# Mutations in a nanobody designed against Apoptosis inhibitor 5

Target, Apoptosis inhibitor 5: MPTVEELYRNYGILADATEQVGQHKDAYQVILDGVKGGTKEKKLAAQFIQKFFKHFPELADSAINAQLDLCEDEDVSIRWQAIKELVPNRKRSMSRLYIVTLLI

Starting nanobody (numbered sequentially along the chain): QVQLVESGGGLVQPRGSLRLSCAASGFTVSGKVISWYRQAPGKEREMVSTIAGDDDMTNYSDSVKGRFTISRDNAKNTVYLHMNSLKPEDTAVYYCNALYGGLSPWGQGTQVTVSS

Computed backbone of the complex, before any changes:
Amino acid sequence: MPTVEELYRNYGILADATEQVGQHKDAYQVILDGVKGGTKEKKLAAQFIQKFFKHFPELADSAINAQLDLCEDEDVSIRWQAIKELVPNRKRSMSRLYIVTLLI
Amino acid sequence: QVQLVESGGGLVQPRGSLRLSCAASGFTVSGKVISWYRQAPGKEREMVSTIAGDDDMTNYSDSVKGRFTISRDNAKNTVYLHMNSLKPEDTAVYYCNALYGGLSPWGQGTQVTVSS
Repeated sequence: MPTVEELYRNYGILADATEQVGQHKDAYQVILDGVKGGTKEKKLAAQFIQKFFKHFPELADSAINAQLDLCEDEDVSIRWQAIKELVPNRKRSMSRLYIVTLLI
Repeated sequence: QVQLVESGGGLVQPRGSLRLSCAASGFTVSGKVISWYRQAPGKEREMVSTIAGDDDMTNYSDSVKGRFTISRDNAKNTVYLHMNSLKPEDTAVYYCNALYGGLSPWGQGTQVTVSS
């Protein structure tokens, strides 16, 4: 189960990768595993999942399920953070994830 | 040479303010994960605030939220911690840390002392 520091470390790996982001599937998986953590880890995972979502089509179903789990978390602050990240943003591509959330 | 240098610490009265600086050399701070940590006497080092990504995503520990603000000046290659409403429990050595290319450089730290 990743800590806050491990989540930031793996986010940093993805952020530094530029055109090679898709080669770092293990880093993205660590971010997805953050949804199993404590409150701080879940809030970070909610913010990180969509930032690199388009680079990992082979993990898309896992990422969608992870974000949906956060949207249904018992903690209202986690739910709000997870839903906020699904709103379309110029620097983020979440069209598939956004569409799925609208069906909830 | 990858290096981080903290500055701006000092002695301040309660409810006072300080601005800490973390100047980077050997890499650019833009888009990187830069964190401020602190270590008070007899305590473990704790994360205080983090700034990450091209959109400057910020995070704060509960103990400083609402009082501290992290920011980044890419032109000066420097990250700041603006500390307001300081309390004696904020007394610590403050360190900045970067996550860059598999490296995790630390600065030497700057002492902040809030008189009781």

All structures and outcomes below were predicted by a structural model, and none was verified by measurement.

## M57A

The mutation was M to A at position 57 in CDR2, where methionine rested against target Q47, F48 and K51. Computed binding went down sharply, and the starting design was kept. The variant could not be placed reliably, probably because alanine was too short to cover this patch.

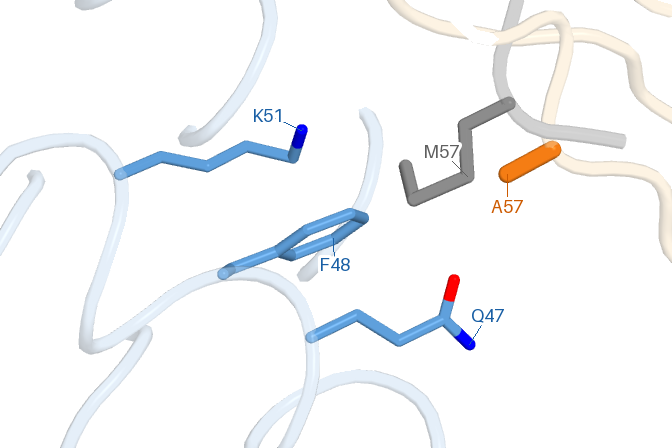
M57A beside target Q47, F48 and K51, with the old side chain in gray, the new one in orange and target residues in blue. These views use one predicted model apiece and draw its polar contacts as dashes; the text goes by what most predictions agree on, which may be fewer bonds.

## K32Y and D55E

This variant combined K to Y at position 32 in CDR1 with D to E at position 55 in CDR2. K32 had touched target D16, and D55 had formed a salt bridge with target K51. It was predicted to bind far more weakly and had no dependable pose. Removing a positive charge near D16 or lengthening the acid facing K51 could each have been responsible.

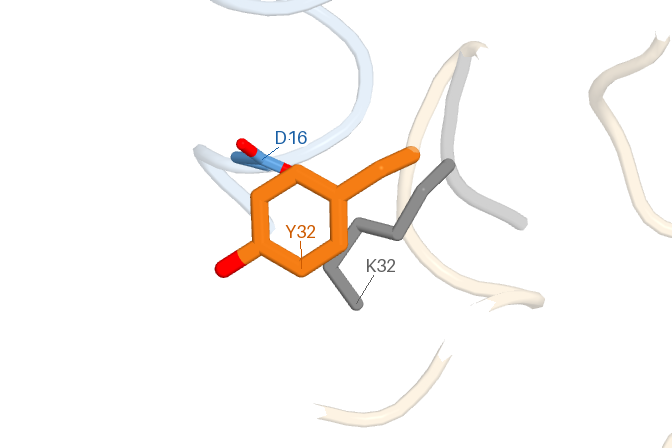
K32Y near target D16, with the variant overlaid on the earlier design's pose.

## G102Y

G to Y at position 102 replaced a CDR3 residue that had no consistent target contact. Computed binding was essentially unchanged, and the mutation was not kept. The tyrosine only grazed target H24, apparently too lightly to matter.

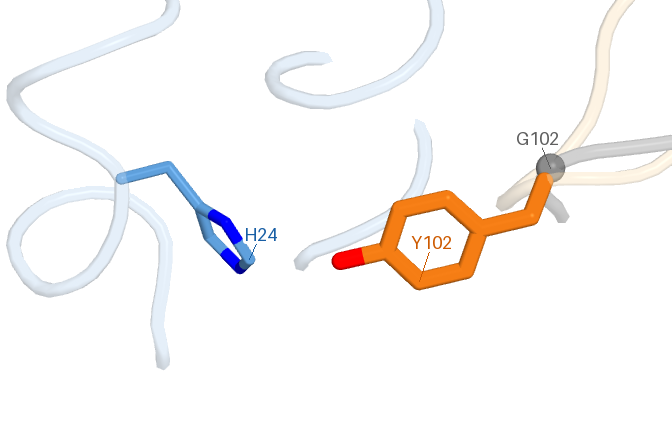
G102Y beside target H24.

## D54E and D55W

In CDR2, D to E at position 54 accompanied D to W at position 55. D54 had no regular partner, whereas D55 paired with target K51. The variant was expected to be a much weaker binder, and its placement was uncertain. Tryptophan cannot form a salt bridge, a plausible cause, although the mutations were not separated.

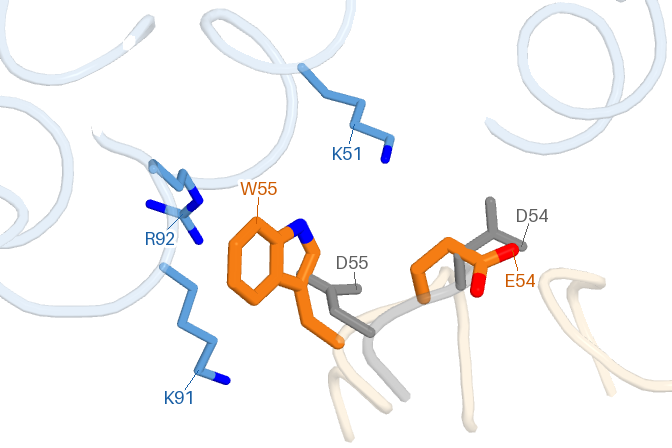
D54E and D55W with target K51, K91 and R92.

## A52I

A to I at position 52 enlarged a CDR2 residue that lay against target Y11. The variant was predicted to bind worse than the starting design. No reliable complex emerged, perhaps because a space suited to a methyl group could not hold a branched side chain.

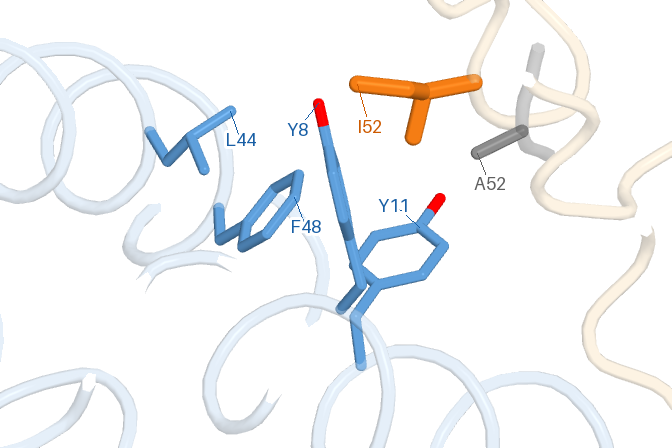
A52I among target Y8, Y11, L44 and F48.

## G53K and N59L

The CDR2 mutations were G to K at position 53 and N to L at position 59. G53 had brushed target Y11, and N59 had hydrogen-bonded to target Y8. Computed binding fell steeply, leaving no well-defined pose. Lysine may have crowded the loop, and leucine could not keep the hydrogen bond, but their shares were unknown.

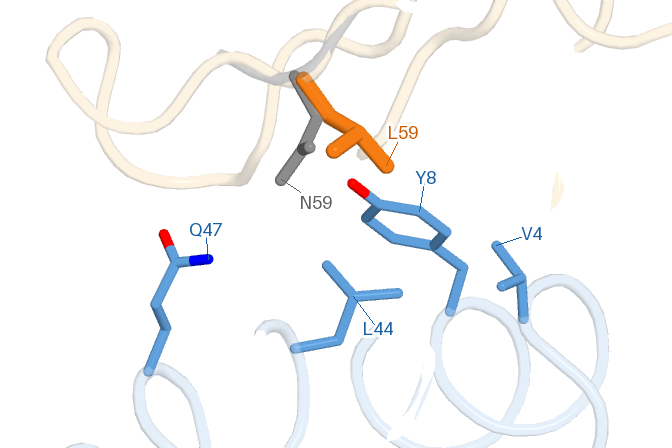
N59L with target V4, Y8, L44 and Q47, the variant superposed on the earlier design's pose.

## G53N

G to N at position 53 altered only the glycine at the edge of target Y11. The variant was inferior by the score and could not be positioned with confidence. The loop may have needed glycine's small size or backbone freedom.

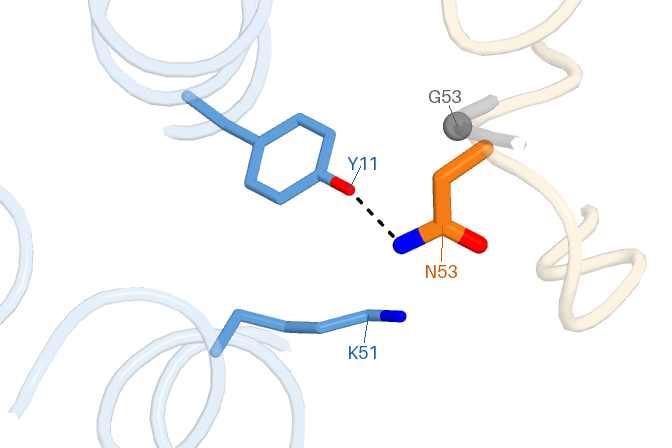
G53N near target Y11 and K51.

## G31R and L99V

G to R at position 31 in CDR1 came with L to V at position 99 in CDR3. G31 had skimmed target A15, and L99 had sat against target Y8 and R9. Predicted binding was about the same, so the starting design remained the best design so far.

R31 made only glancing contact with target A15, D16 and T18. V99 touched target G12 in place of Y8 and R9, binder V33 also reached G12, and binder M57 left target K51. These gains and losses may have cancelled.

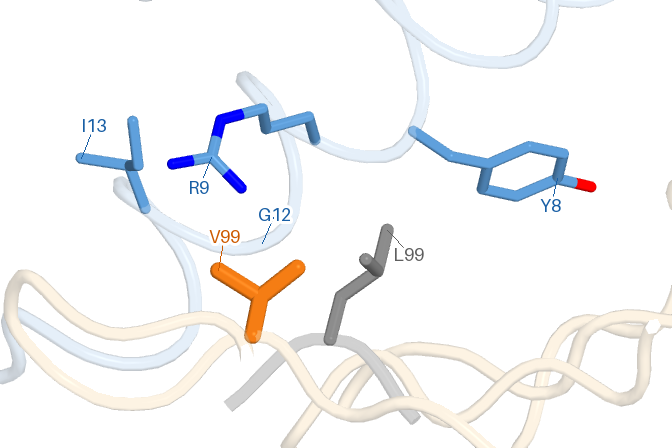
L99V with target Y8, R9, G12 and I13.

## D54E and D55N

D to E at position 54, which lacked a stable contact, was paired with D to N at position 55, the partner of target K51. The variant was predicted to bind more weakly, with no trustworthy pose. Asparagine keeps aspartate's shape without its charge, suggesting that the charge mattered, though E54 may have contributed.

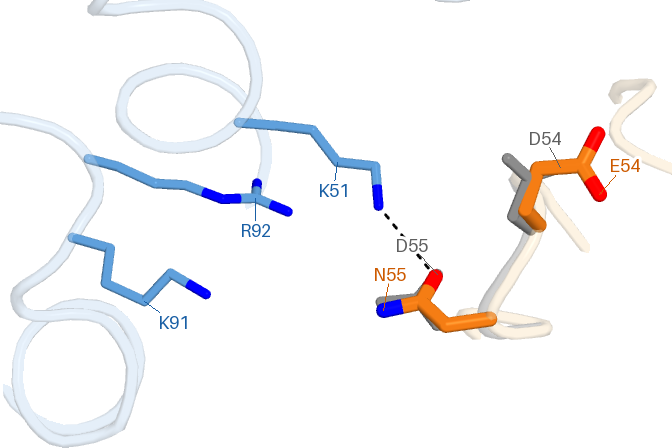
D54E and D55N with target K51, K91 and R92.

## L99F and G102Y

CDR3 received L to F at position 99 and G to Y at position 102. L99 had contacted target Y8 and R9, while G102 had no lasting partner. The variant was predicted to bind far more tightly and became the best design so far.

F99 kept both contacts, and Y102 lay against target I13 and H24, hydrogen-bonding to the latter. Binder Y37 lost its hydrogen bond to target E5, and binder M57 left target K51. Since G102Y alone had been neutral, the gain appeared to require F99, whose ring may have covered Y8 and R9 better while helping to position Y102.

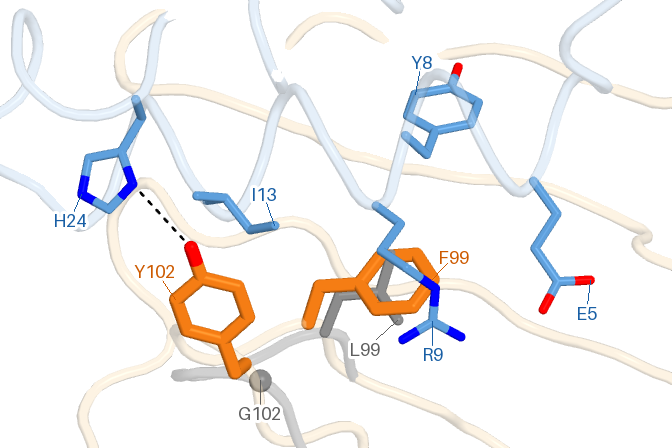
L99F and G102Y with target E5, Y8, R9, I13 and H24.

## V33F and D55E

V to F at position 33 in CDR1 and D to E at position 55 were added to the F99/Y102 design. V33 had nestled against target Y8 and Y11, and D55 had paired with target K51 and touched K91. Computed binding dropped greatly, and no clear pose was found. Phenylalanine may have been too bulky beside the two tyrosines, but E55, also present in an earlier large loss, was another candidate.

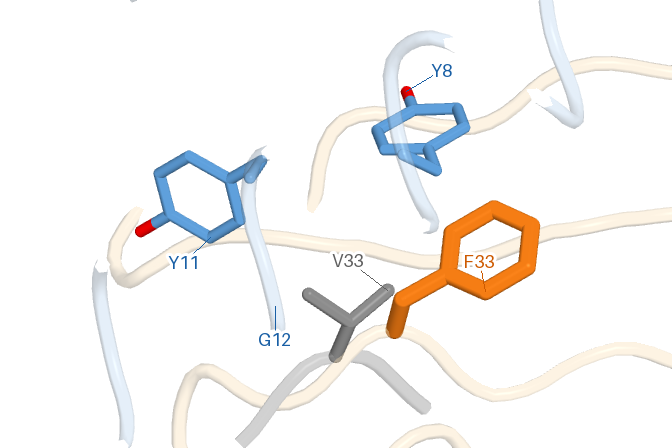
V33F beside target Y8, Y11 and G12.

## G31L and M57N

This variant carried G to L at position 31, on the fringe of target A15, and M to N at position 57, which had covered target Q47 and F48. It was expected to be a weaker binder than the best design so far.

L31 still hardly reached A15, while N57 hydrogen-bonded to target Y8 and Q47. Binder N59 gained packing against Y8, and binder M47 lost it. The new polar bonds probably did not repay the lost nonpolar contact with F48, although N57 was not tested alone.

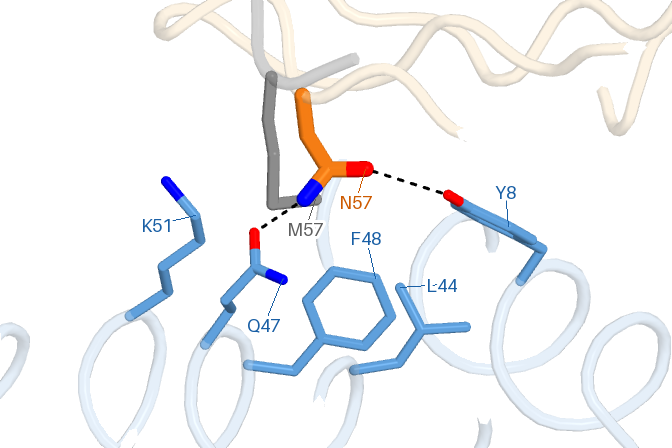
M57N with target Y8, L44, Q47, F48 and K51.

## V33I and T50S

V to I at position 33 was combined with T to S at position 50 in CDR2. Both original residues had touched target Y8, and V33 also touched Y11. The variant was far inferior by the score, and its binding mode was unresolved. One mutation added a carbon and the other removed one, suggesting a close fit around Y8.

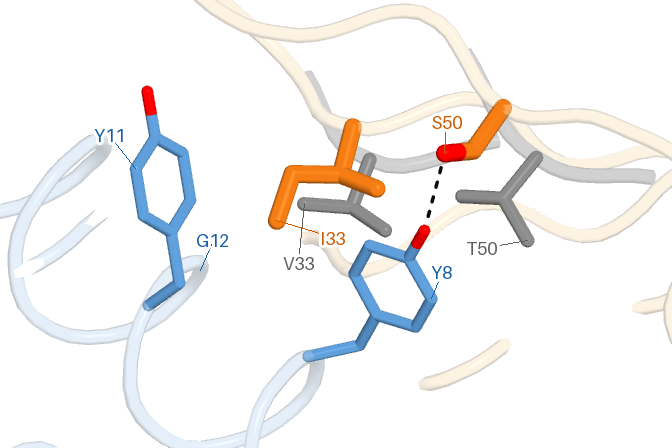
V33I and T50S with target Y8, Y11 and G12.

## F99L and Y102F

The mutations were F to L at position 99 and Y to F at position 102. F99 had covered target Y8 and R9, and Y102 had touched target I13 and hydrogen-bonded to H24. The variant was predicted to bind much worse.

L99 retained both partners, but F102 left I13 and H24 and merely brushed R9. Binder M57 gained contacts with target Y11 and K51. Losing the ring at 99, the hydroxyl at 102, or both likely undid the favorable CDR3 arrangement.

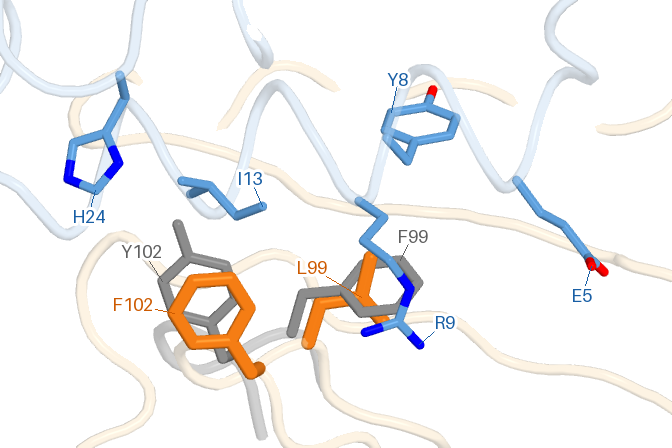
F99L and Y102F with target E5, Y8, R9, I13 and H24.

## G53Q

G to Q at position 53 put a polar side chain where glycine had lightly touched target Y11. Computed binding went down heavily, with no credible pose. Every variant replacing this glycine had lost ground, consistent with a tight turn or little room.

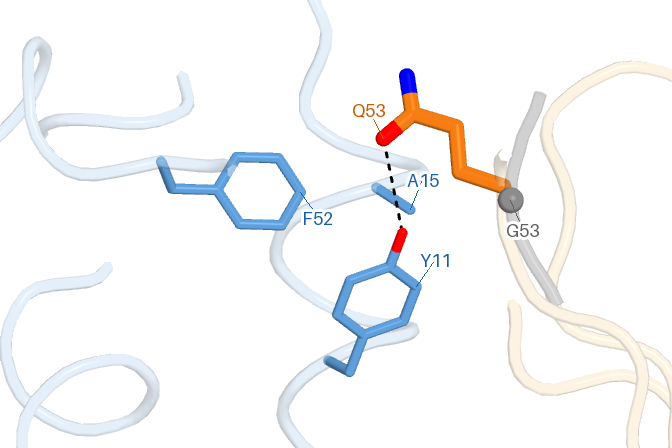
G53Q near target Y11, A15 and F52.

## Y100L

Y to L at position 100 changed a CDR3 residue in marginal contact with target D16. The variant was predicted to bind better, and L100 was carried forward with F99 and Y102.

Leucine also scarcely reached D16, so its own contacts did not explain the gain. Elsewhere, binder Y37 hydrogen-bonded to and packed against target E5, and binder N59 settled against target Y8. Binder K32 lost a salt bridge with D16, and binder M47 left target V4.

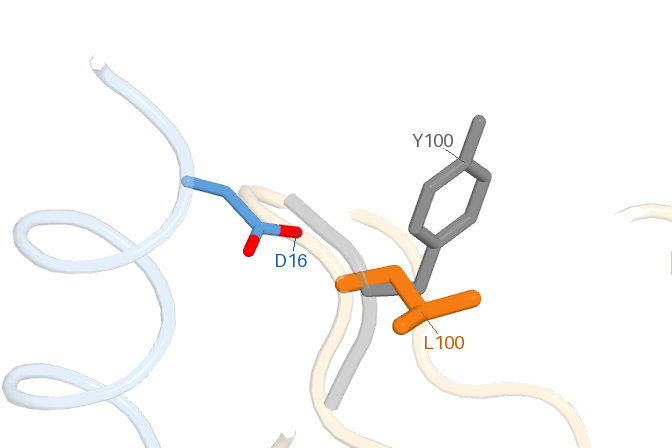
Y100L beside target D16.

## M57F and G101T

M to F at position 57 came with G to T at position 101 in CDR3. M57 had contacted target Q47 and F48, and the G101 backbone had hydrogen-bonded to target D16. Computed binding went up, making this the best design so far.

F57 lay against target Y8 and F48. T101 kept the backbone bond, added hydrogen bonds to D16 and the backbone of target I13 and A17, and packed against D16 and H24. Binder K32 regained its salt bridge, and binder V33 and A52 gained contacts with target G12 and Y11, respectively. Binder Y102 lost its I13 contact and H24 hydrogen bond. Aromatic packing and the threonine hydroxyl may both have helped, but neither was isolated.

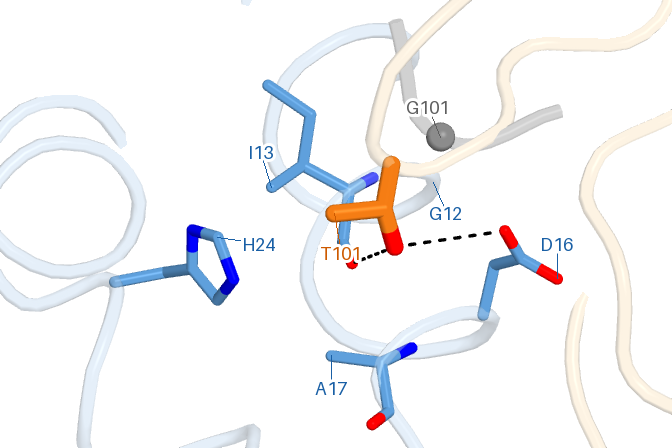
G101T with target G12, I13, D16, A17 and H24.

## Y102K and S104P

In CDR3, Y to K at position 102 was joined by S to P at position 104. Y102 had leaned on target H24, and S104 had grazed target R9. The variant was predicted to bind more weakly.

Neither new residue held a contact. Binder L100 and T101 made backbone hydrogen bonds to R9, and binder L103 packed against it. However, T101 lost its bond to target I13 and its packing on D16, and the binder's K32 salt bridge broke. The loop seemed to have shifted toward R9 at the expense of D16.

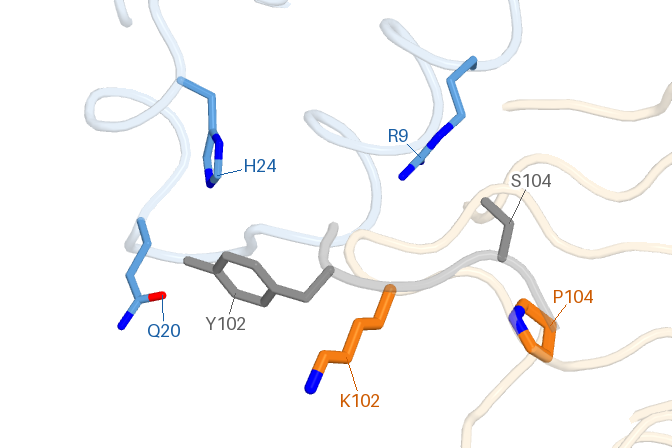
Y102K and S104P with target R9, Q20 and H24.

## L100Q and Y102K

L to Q at position 100 and Y to K at position 102 replaced residues resting on target D16 and H24, respectively. The variant was expected to be a far weaker binder and yielded no reliable complex. Flexible polar side chains may have supported CDR3 less well, though the cause could not be assigned to either mutation.

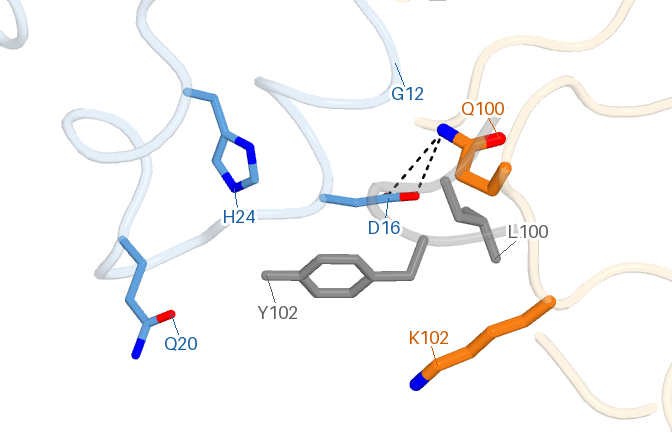
L100Q and Y102K with target G12, D16, Q20 and H24.

## M57F, L99F, Y100L, G101T and G102Y together

The best design overall carried these five mutations. It was predicted to bind far more tightly than the starting nanobody, with a confidently modelled interface.

Final sequence: QVQLVESGGGLVQPRGSLRLSCAASGFTVSGKVISWYRQAPGKEREMVSTIAGDDDFTNYSDSVKGRFTISRDNAKNTVYLHMNSLKPEDTAVYYCNAFLTYLSPWGQGTQVTVSS

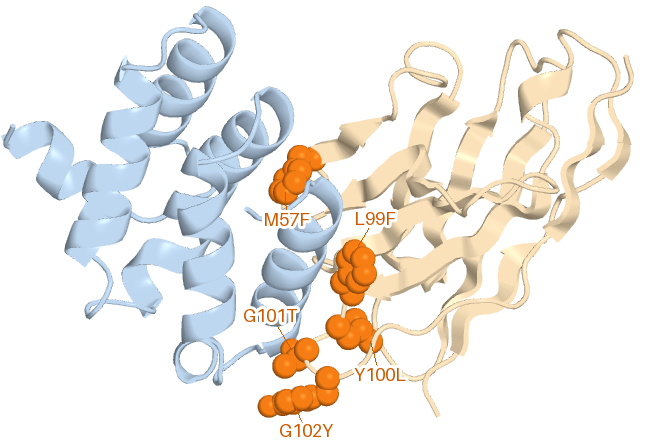
The whole final complex, with the target in pale blue, the binder in pale orange and side chains that differ from the start as orange spheres.

The predictions favored close packing around the target's helical Y8 and Y11. Aromatic binder residues F57 and F99 linked Y8 to target F48 and R9, respectively, while compact V33, T50 and A52 fitted against the tyrosines, supported by binder M47 and N59. In CDR3, the favored combination was leucine at 100 against target D16, a small hydrogen-bonding threonine at 101 engaging D16 and the nearby backbone, and tyrosine at 102 against target H24. Binder K32, D55 and D62 supplied opposite charges to target D16, K51 and K40, and binder Y37 hydrogen-bonded to target E5.

The predictions disfavored replacing the binder's G53, enlarging A52 or trimming position 57 to alanine. Paired mutations argued, less specifically, against enlarging V33, altering K32 or D55, or placing asparagine at 57 or lysine at 102.